# A nanobody against RQC P-site tRNA stabilizing factor

The target, RQC P-site tRNA stabilizing factor from Synergistota: MRVDKFLKLARIVKRRTVAQEMAEAGAVRVSGRVAKPSTEVRAGDQLEVDFPSRFLRVKVLTADEGEIKRKAAAFEVLEDRKVSREEPW

The starting binder, a nanobody: QVQLQESGGGLVQAGGSLRLSCTTSGFTFIPYSMSWFRQAPGEEREFVGRIFVVFGETRYADSVKGRFTISRDNAKNTFYLQMNSLKTEDTAVYYCAARSGRSPYAYWGQGTQVTVSS

Computed backbone of the complex, before any changes:
Amino acid sequence: MRVDKFLKLARIVKRRTVAQEMAEAGAVRVSGRVAKPSTEVRAGDQLEVDFPSRFLRVKVLTADEGEIKRKAAAFEVLEDRKVSREEPW
Amino acid sequence: QVQLQESGGGLVQAGGSLRLSCTTSGFTFIPYSMSWFRQAPGEEREFVGRIFVVFGETRYADSVKGRFTISRDNAKNTFYLQMNSLKTEDTAVYYCAARSGRSPYAYWGQGTQVTVSS
């Protein structure tokens, strides 16, 4: 499944266009590599998602659309922390 | 080649307003964030504000909150810093900077001088 579709279906991101733009901006990693919107996601992959105030890392449990729509757990949270992005670099 | 260029700096009286521009070119990616920093002589570089480009969300340092506003033009290649109610303490060189995702590397402009006289 495309990572932008997965992010939307798993309700990590509300809109698919936002998920696409996040990946294009380098805010999404799949198994350690910066993802494109079309990057494939499979069960066992780790996703890292950079929100303005939150860092989320998850393990994908299923990338099957039917299972996700039946409310099977799509991912396991590995890390979910508040972050500040005001640092100068 | 990625380039950032600040403009719009100058001399302004206290209580006045000024708008800075940061024009971007040569990006092969959408910037995750665009930030404004400032540095006065003999001082450390200070965070001013940031826009998270995809989300449109902004953050400001307490010293400028309510007076400064970050925005973007419709062409999406220019970012603005609107500075209102300027104080002499706002005198500094202002820099814009861009990042991709969590990259430790940022692209910096050359800076533009803002001088606020009493």

Numbering is sequential along each chain and follows no antibody scheme. The site comprises the target's helix around E21–A25, the G26–A27 loop, strands bearing R29 and E48–F51, the P52–S53 loop and the tail ending in W89. The binder's CDR1 and CDR2 loops span the helix and target D50–S53, while CDR3 reaches the strands and helps surround target W89.

All structures and binding outcomes here come from computation rather than experiment. Each trial modifies the reference, the best design so far, and only improvements are carried forward.

## Trial 1: P104E

Against the reference, P104E is predicted to leave binding about the same. Neither proline nor glutamate at this CDR3 position keeps a lasting contact with the target, which probably explains the indifference.

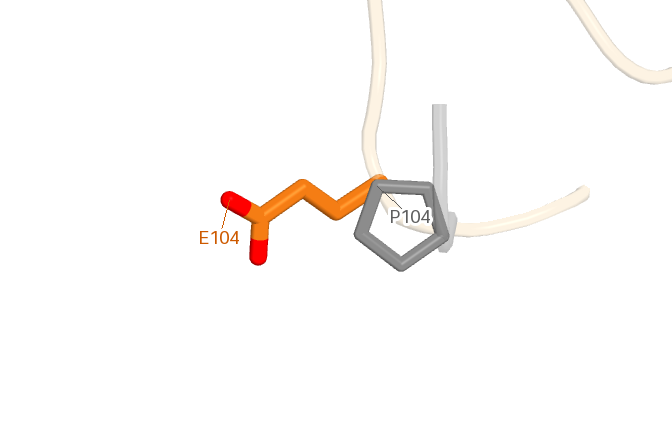
P104E, with the old binder laid onto the new pose, in close-up colours of gray for the old side chain, orange for the new and blue for target residues, none near enough to draw here. Each close-up shows one of several predicted models, with close polar atoms joined by dashes; the text follows the consensus of the predictions, so the two can differ.

## Trial 2: F52I

Calculations indicate that F52I disfavors complex formation. Both side chains rest against target P52 from CDR2, but binder R50 and R59 lose their hydrogen bonds to the target. The flat ring may hold this region in register better than branched isoleucine does.

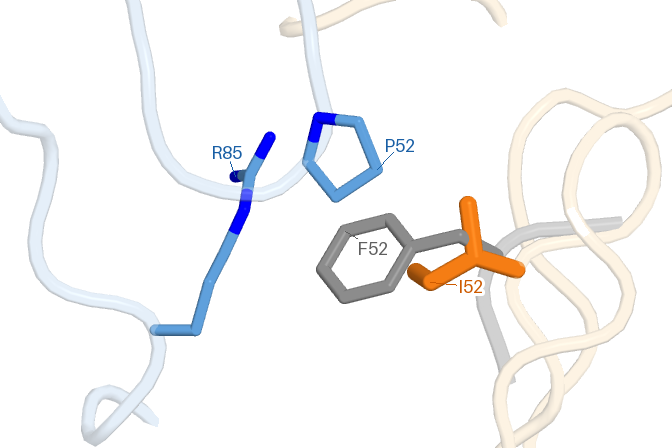
F52I with target P52 and R85.

## Trial 3: F29R

With F29R, modelled binding appears diminished. The CDR1 phenylalanine only grazes target E24, whereas arginine lies against it and hydrogen-bonds to the target backbone at A23 and A35. Binder R50, however, loses its bond to the backbone of target E87, so the new contacts may cost some fit elsewhere.

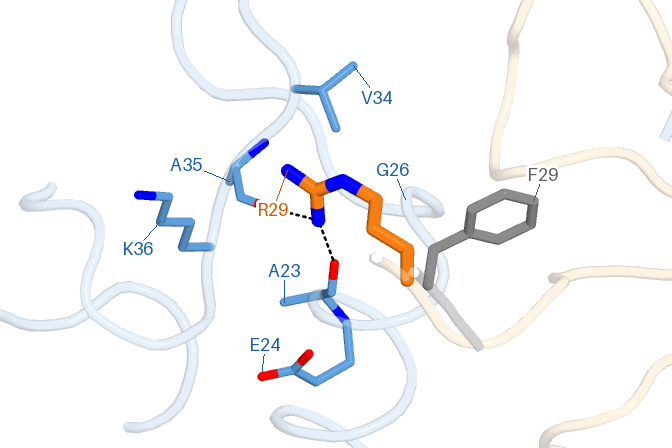
F29R with target A23, E24 and A35.

## Trial 4: R59Y and R102E

Compared with the reference, the binder carrying R59Y and R102E shows a predicted loss of affinity. In CDR2, Y59 trades a hydrogen bond to target S53 for one to target R85. In CDR3, E102 forfeits arginine's salt bridges with target E48 and D50 and merely brushes target G26 and V34. Repulsion from the acidic pair is plausible, though either substitution could be responsible.

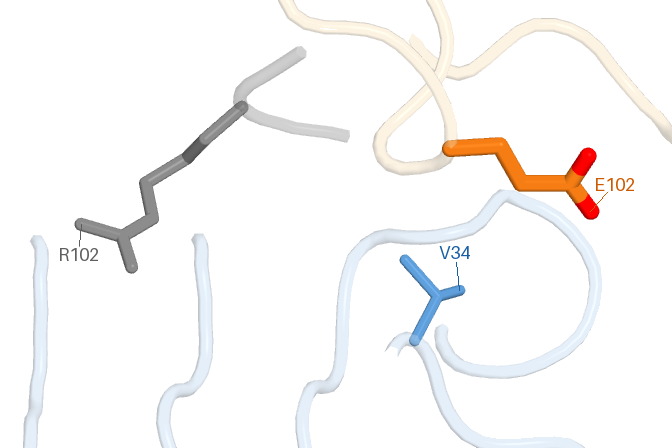
R102E with target V34, the old binder laid onto the new pose.

## Trial 5: S33A and R99G

In the model, S33A with R99G appears to compromise binding. Target W89 loses both the light touch of CDR1 S33 and the packing of CDR3 R99. Trimming these side chains may leave its indole ring less covered, and glycine may also loosen the loop.

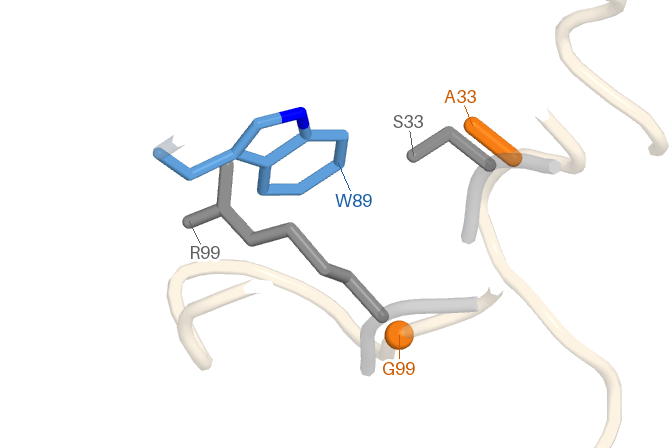
R99G and S33A with target W89.

## Trial 6: S33M and S100I

S33M and S100I are predicted to make a far poorer binder. In the reference, binder S33 skims target W89, and binder S100 skims target A25 and G26. The variant cannot be placed reliably on the target, so crowding by the larger side chains is only a conjecture.

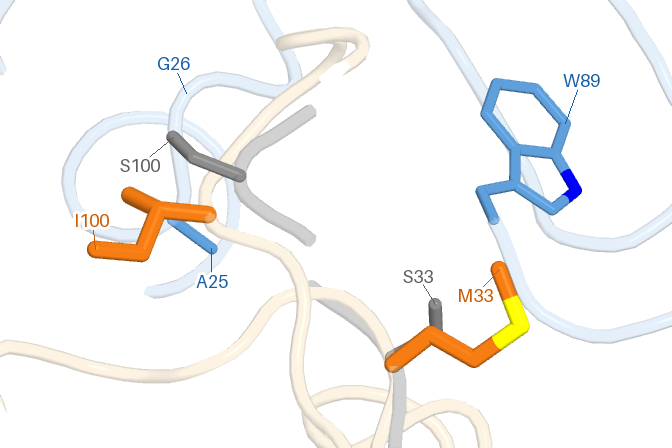
S33M and S100I with target A25, G26 and W89.

## Trial 7: P31I and R102F

Calculations indicate that P31I with R102F favors complex formation, and both enter the reference. Binder position 31 stays in marginal contact with target A25. Binder R102 forms salt bridges with target E48 and D50, but sits near the like charges of target R29 and R81. Phenylalanine instead spreads across target A27–R29, E48–D50 and F55, and its backbone hydrogen-bonds to that of target G26. Charged residues also offer nonpolar carbon surface, so the ring probably gains packing while relieving repulsion.

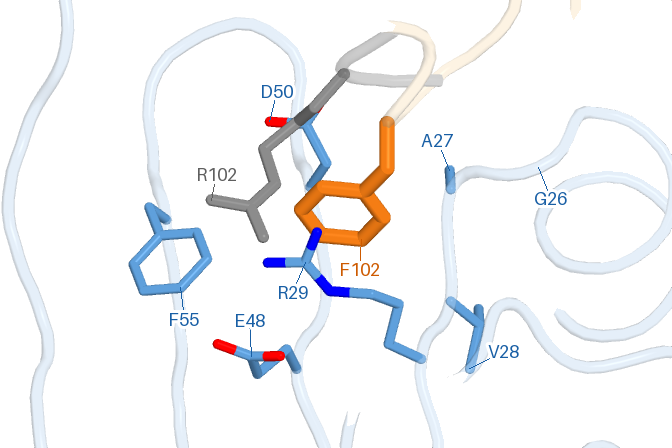
R102F with target G26–R29, E48, D50 and F55.

## Trial 8: R50D and A98L

With R50D and A98L, predicted binding is diminished. CDR2 R50 hydrogen-bonds to the backbone of target R85 and leans on target W89, which binder A98 grazes. Neither replacement holds a contact, and binder S35 and A97 also part from the tryptophan. A short acid may be ill suited to a target tail bearing E86 and E87.

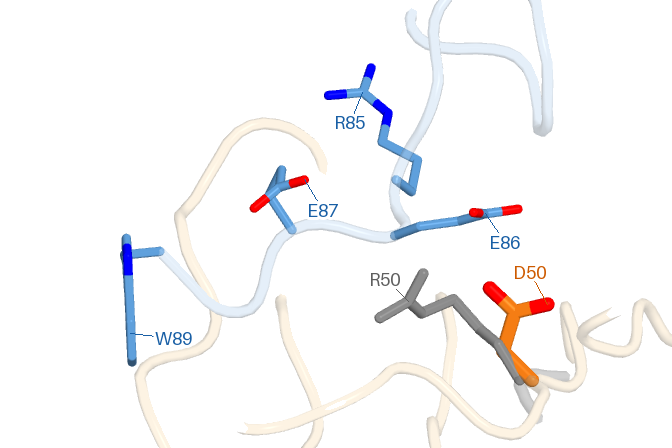
R50D with target R85, E86, E87 and W89.

## Trial 9: F102N

The binder carrying F102N shows a large loss of computed affinity. The backbone bond to target G26 survives, but asparagine lies against target G26 and V34, abandoning the broad contact across the strands. This isolated change supports the phenylalanine ring as a major part of the interface.

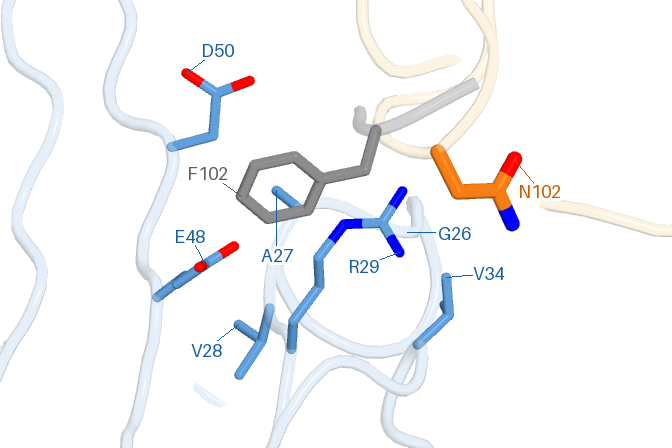
F102N with target G26–R29, V34, E48 and D50.

## Trial 10: R50W and G101M

In the model, R50W with G101M appears to compromise binding severely. In the reference, binder R50 holds the target's tail, and the backbone of CDR3 G101 pairs with that of target A25. No dependable pose emerges for the variant, so contacts cannot tell which bulky replacement is responsible.

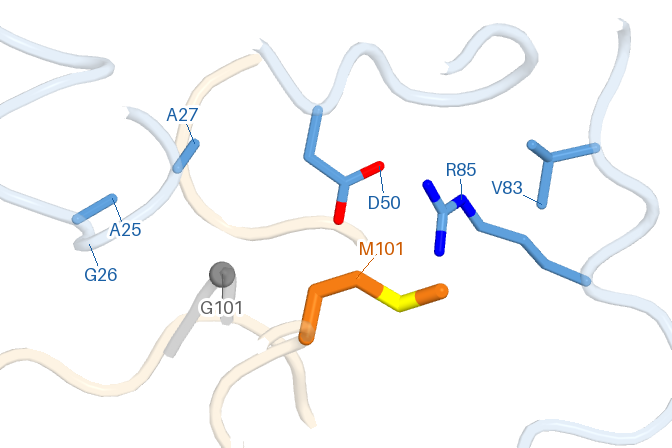
G101M with target A25, G26, A27 and D50.

## Trial 11: S35V and R50V

S35V and R50V are predicted to leave binding essentially unchanged, and the reference stands. Binder position 35 shifts from target W89 to P88, while V50 lets go of the tail. Framework R45 now meets target W89 as binder A97 and R99 withdraw. The tail seems able to settle in another arrangement, making binder R50 dispensable in this pairing.

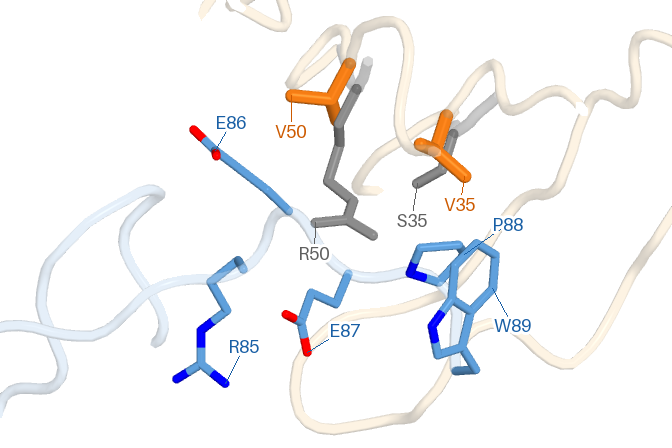
R50V and S35V with target R85–W89.

## Trial 12: I31L

Calculations indicate that I31L disfavors complex formation. Both CDR1 isomers scarcely reach target A25, and binder I30 even gains contact with target E21. The contacts do not explain the decline.

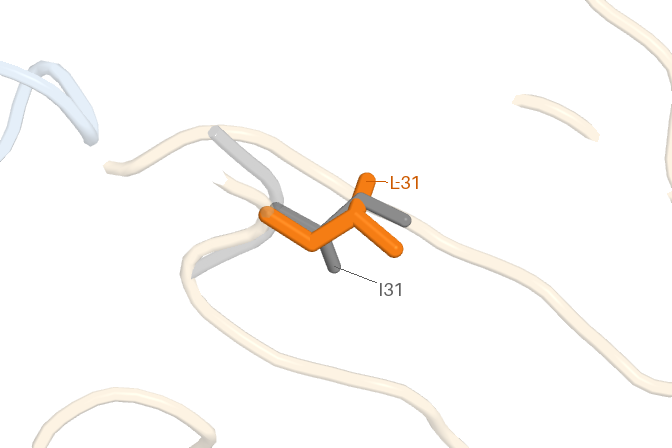
I31L, with no target residue near enough to draw.

## Trial 13: V54I and S100R

With V54I and S100R, modelled binding appears enhanced, and both are carried forward. CDR2 I54 keeps valine's contacts with target E21 and M22 while offering more nonpolar surface. CDR3 R100 lies against target A25, which serine only skims, and hydrogen-bonds to the backbone of target E24. Arginine suits the exposed carbonyls at a helix's C-terminal end, although either substitution may supply the gain.

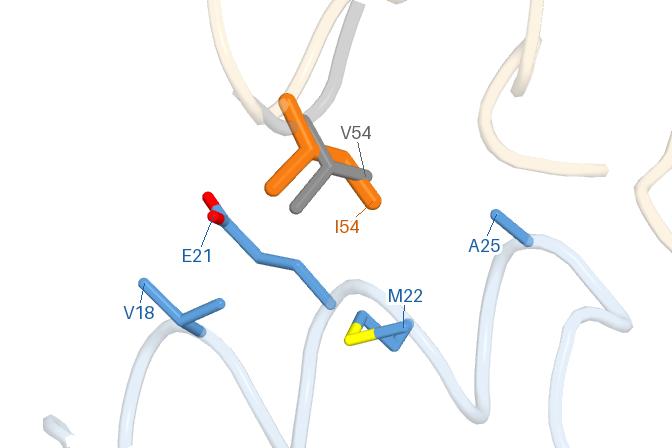
V54I with target V18, E21, M22 and A25.

## Trial 14: Y32F and A97R

The binder carrying Y32F and A97R shows a predicted loss of affinity. CDR1 F32 still covers target A25, A27 and D50 but, lacking the hydroxyl, loses the hydrogen bond to that aspartate's backbone. CDR3 R97 adds a bond to the backbone of target W89, yet binder S35 and R50 lose touch with that residue. The missing hydroxyl, crowding at the tail, or both may account for the result.

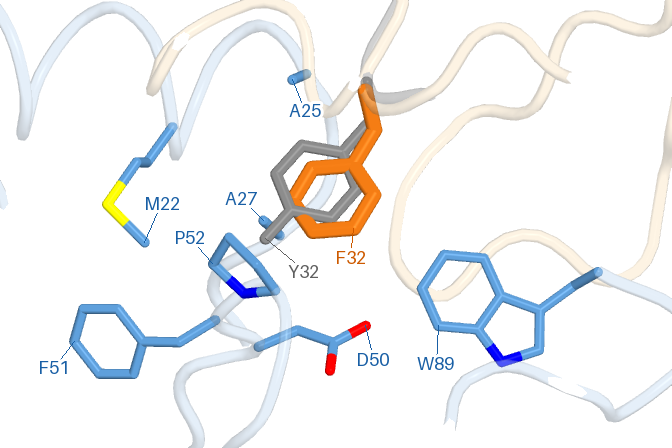
Y32F with target A25, A27, D50 and F51.

## Trial 15: R50N and F55K

In the model, R50N with F55K appears to weaken binding greatly. Binder F55, in CDR2, nestles among target V18, M22 and P52, whereas lysine finds no stable partner. Binder N50 retains only a glancing contact with target R85 in place of arginine's hydrogen bond. Uncovering the hydrophobic patch is a likely cost, though the two effects are not separated.

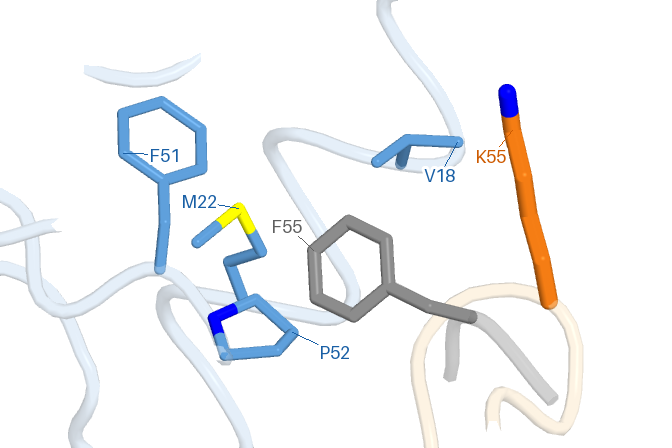
F55K with target V18, M22, F51 and P52.

## Trial 16: I54Y and R59N

I54Y and R59N are predicted to give a much poorer binder. Tyrosine keeps contact with target E21 but loses target M22, perhaps because its ring is too large to sit close to the helix. Binder N59 drops the hydrogen bond to target S53, which binder E57 takes up. Either CDR2 change could contribute.

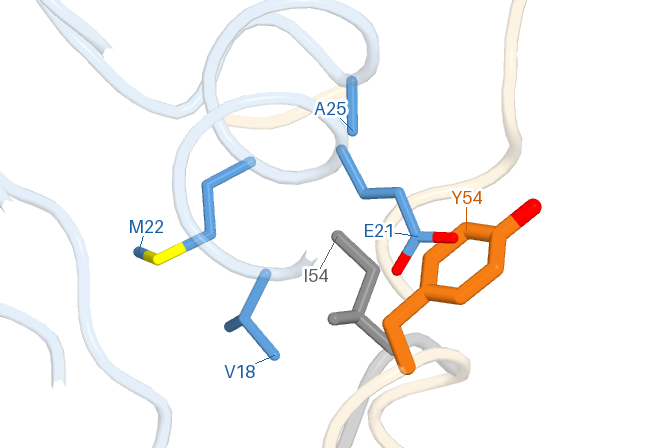
I54Y with target V18, E21, M22 and A25.

## Trial 17: G101R

Calculations indicate that G101R strongly disfavors complex formation. Arginine preserves glycine's backbone bond to target A25, lies against target A27 and forms a salt bridge with target D50. Meanwhile binder Y32 loses its packing against target D50, and binder F102 loses target E48 and F55. The new side chain apparently displaces aromatic contacts worth more than the salt bridge.

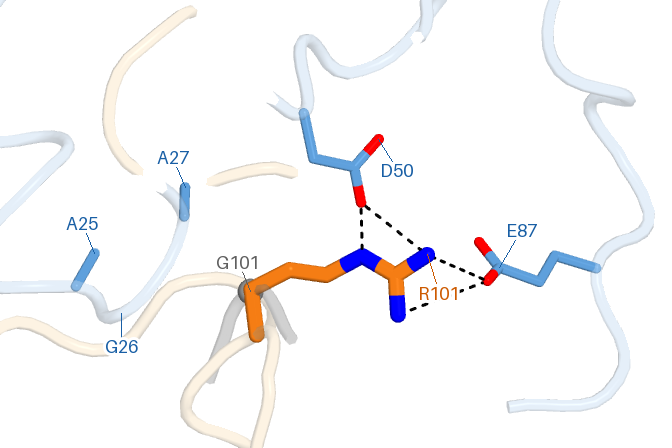
G101R with target A25, G26, A27 and D50.

## Trial 18: R99S

With R99S, predicted binding is enhanced, and the substitution is kept. Serine, like arginine, contacts target W89, while the backbone hydrogen bond of binder F102 moves from target G26 to D50. A smaller side chain that still meets the indole may let CDR3 settle better against the strands.

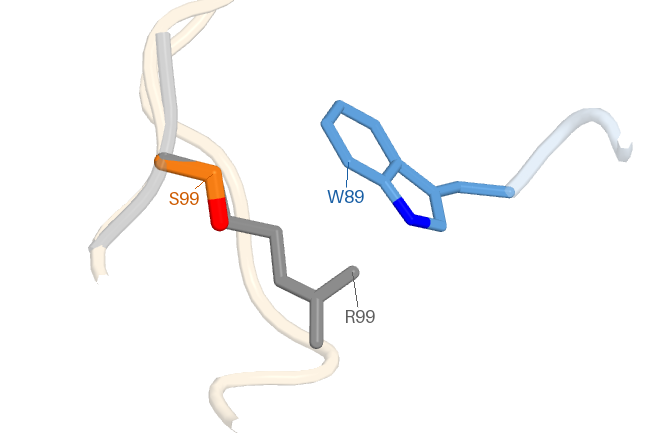
R99S with target W89.

## The resulting design

The best design carries P31I, V54I, R99S, S100R and R102F, and is predicted to bind far better than the starting nanobody.

Its sequence: QVQLQESGGGLVQAGGSLRLSCTTSGFTFIIYSMSWFRQAPGEEREFVGRIFVIFGETRYADSVKGRFTISRDNAKNTFYLQMNSLKTEDTAVYYCAASRGFSPYAYWGQGTQVTVSS

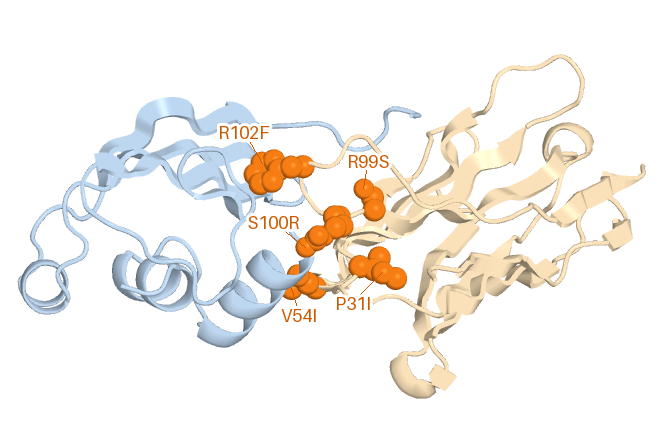
The final complex, with the target pale blue, the binder pale orange and side chains that differ from the start as orange spheres.

## What this target wants from a binder

The predictions favor phenylalanine at binder position 102, across the target's strands, with glycine beside it at 101. Along the target's helix and adjoining surface, they favor binder Y32, an aromatic at 52, a compact aliphatic at 54, a hydrophobic ring at 55 and arginine at 100, although of these only position 52 is tested alone. Near target W89, serine is preferred to arginine at binder position 99, while position 50 allows some latitude. At binder position 31, isoleucine is preferred to leucine.

The predictions discourage asparagine at binder position 102, bulk at 101 and arginine at 29. With less certainty, because the changes are paired, they also argue against acids at 50 or 102, tyrosine at 54 and lysine at 55. Added hydrogen bonds and salt bridges are not expected to pay when they displace the aromatic packing.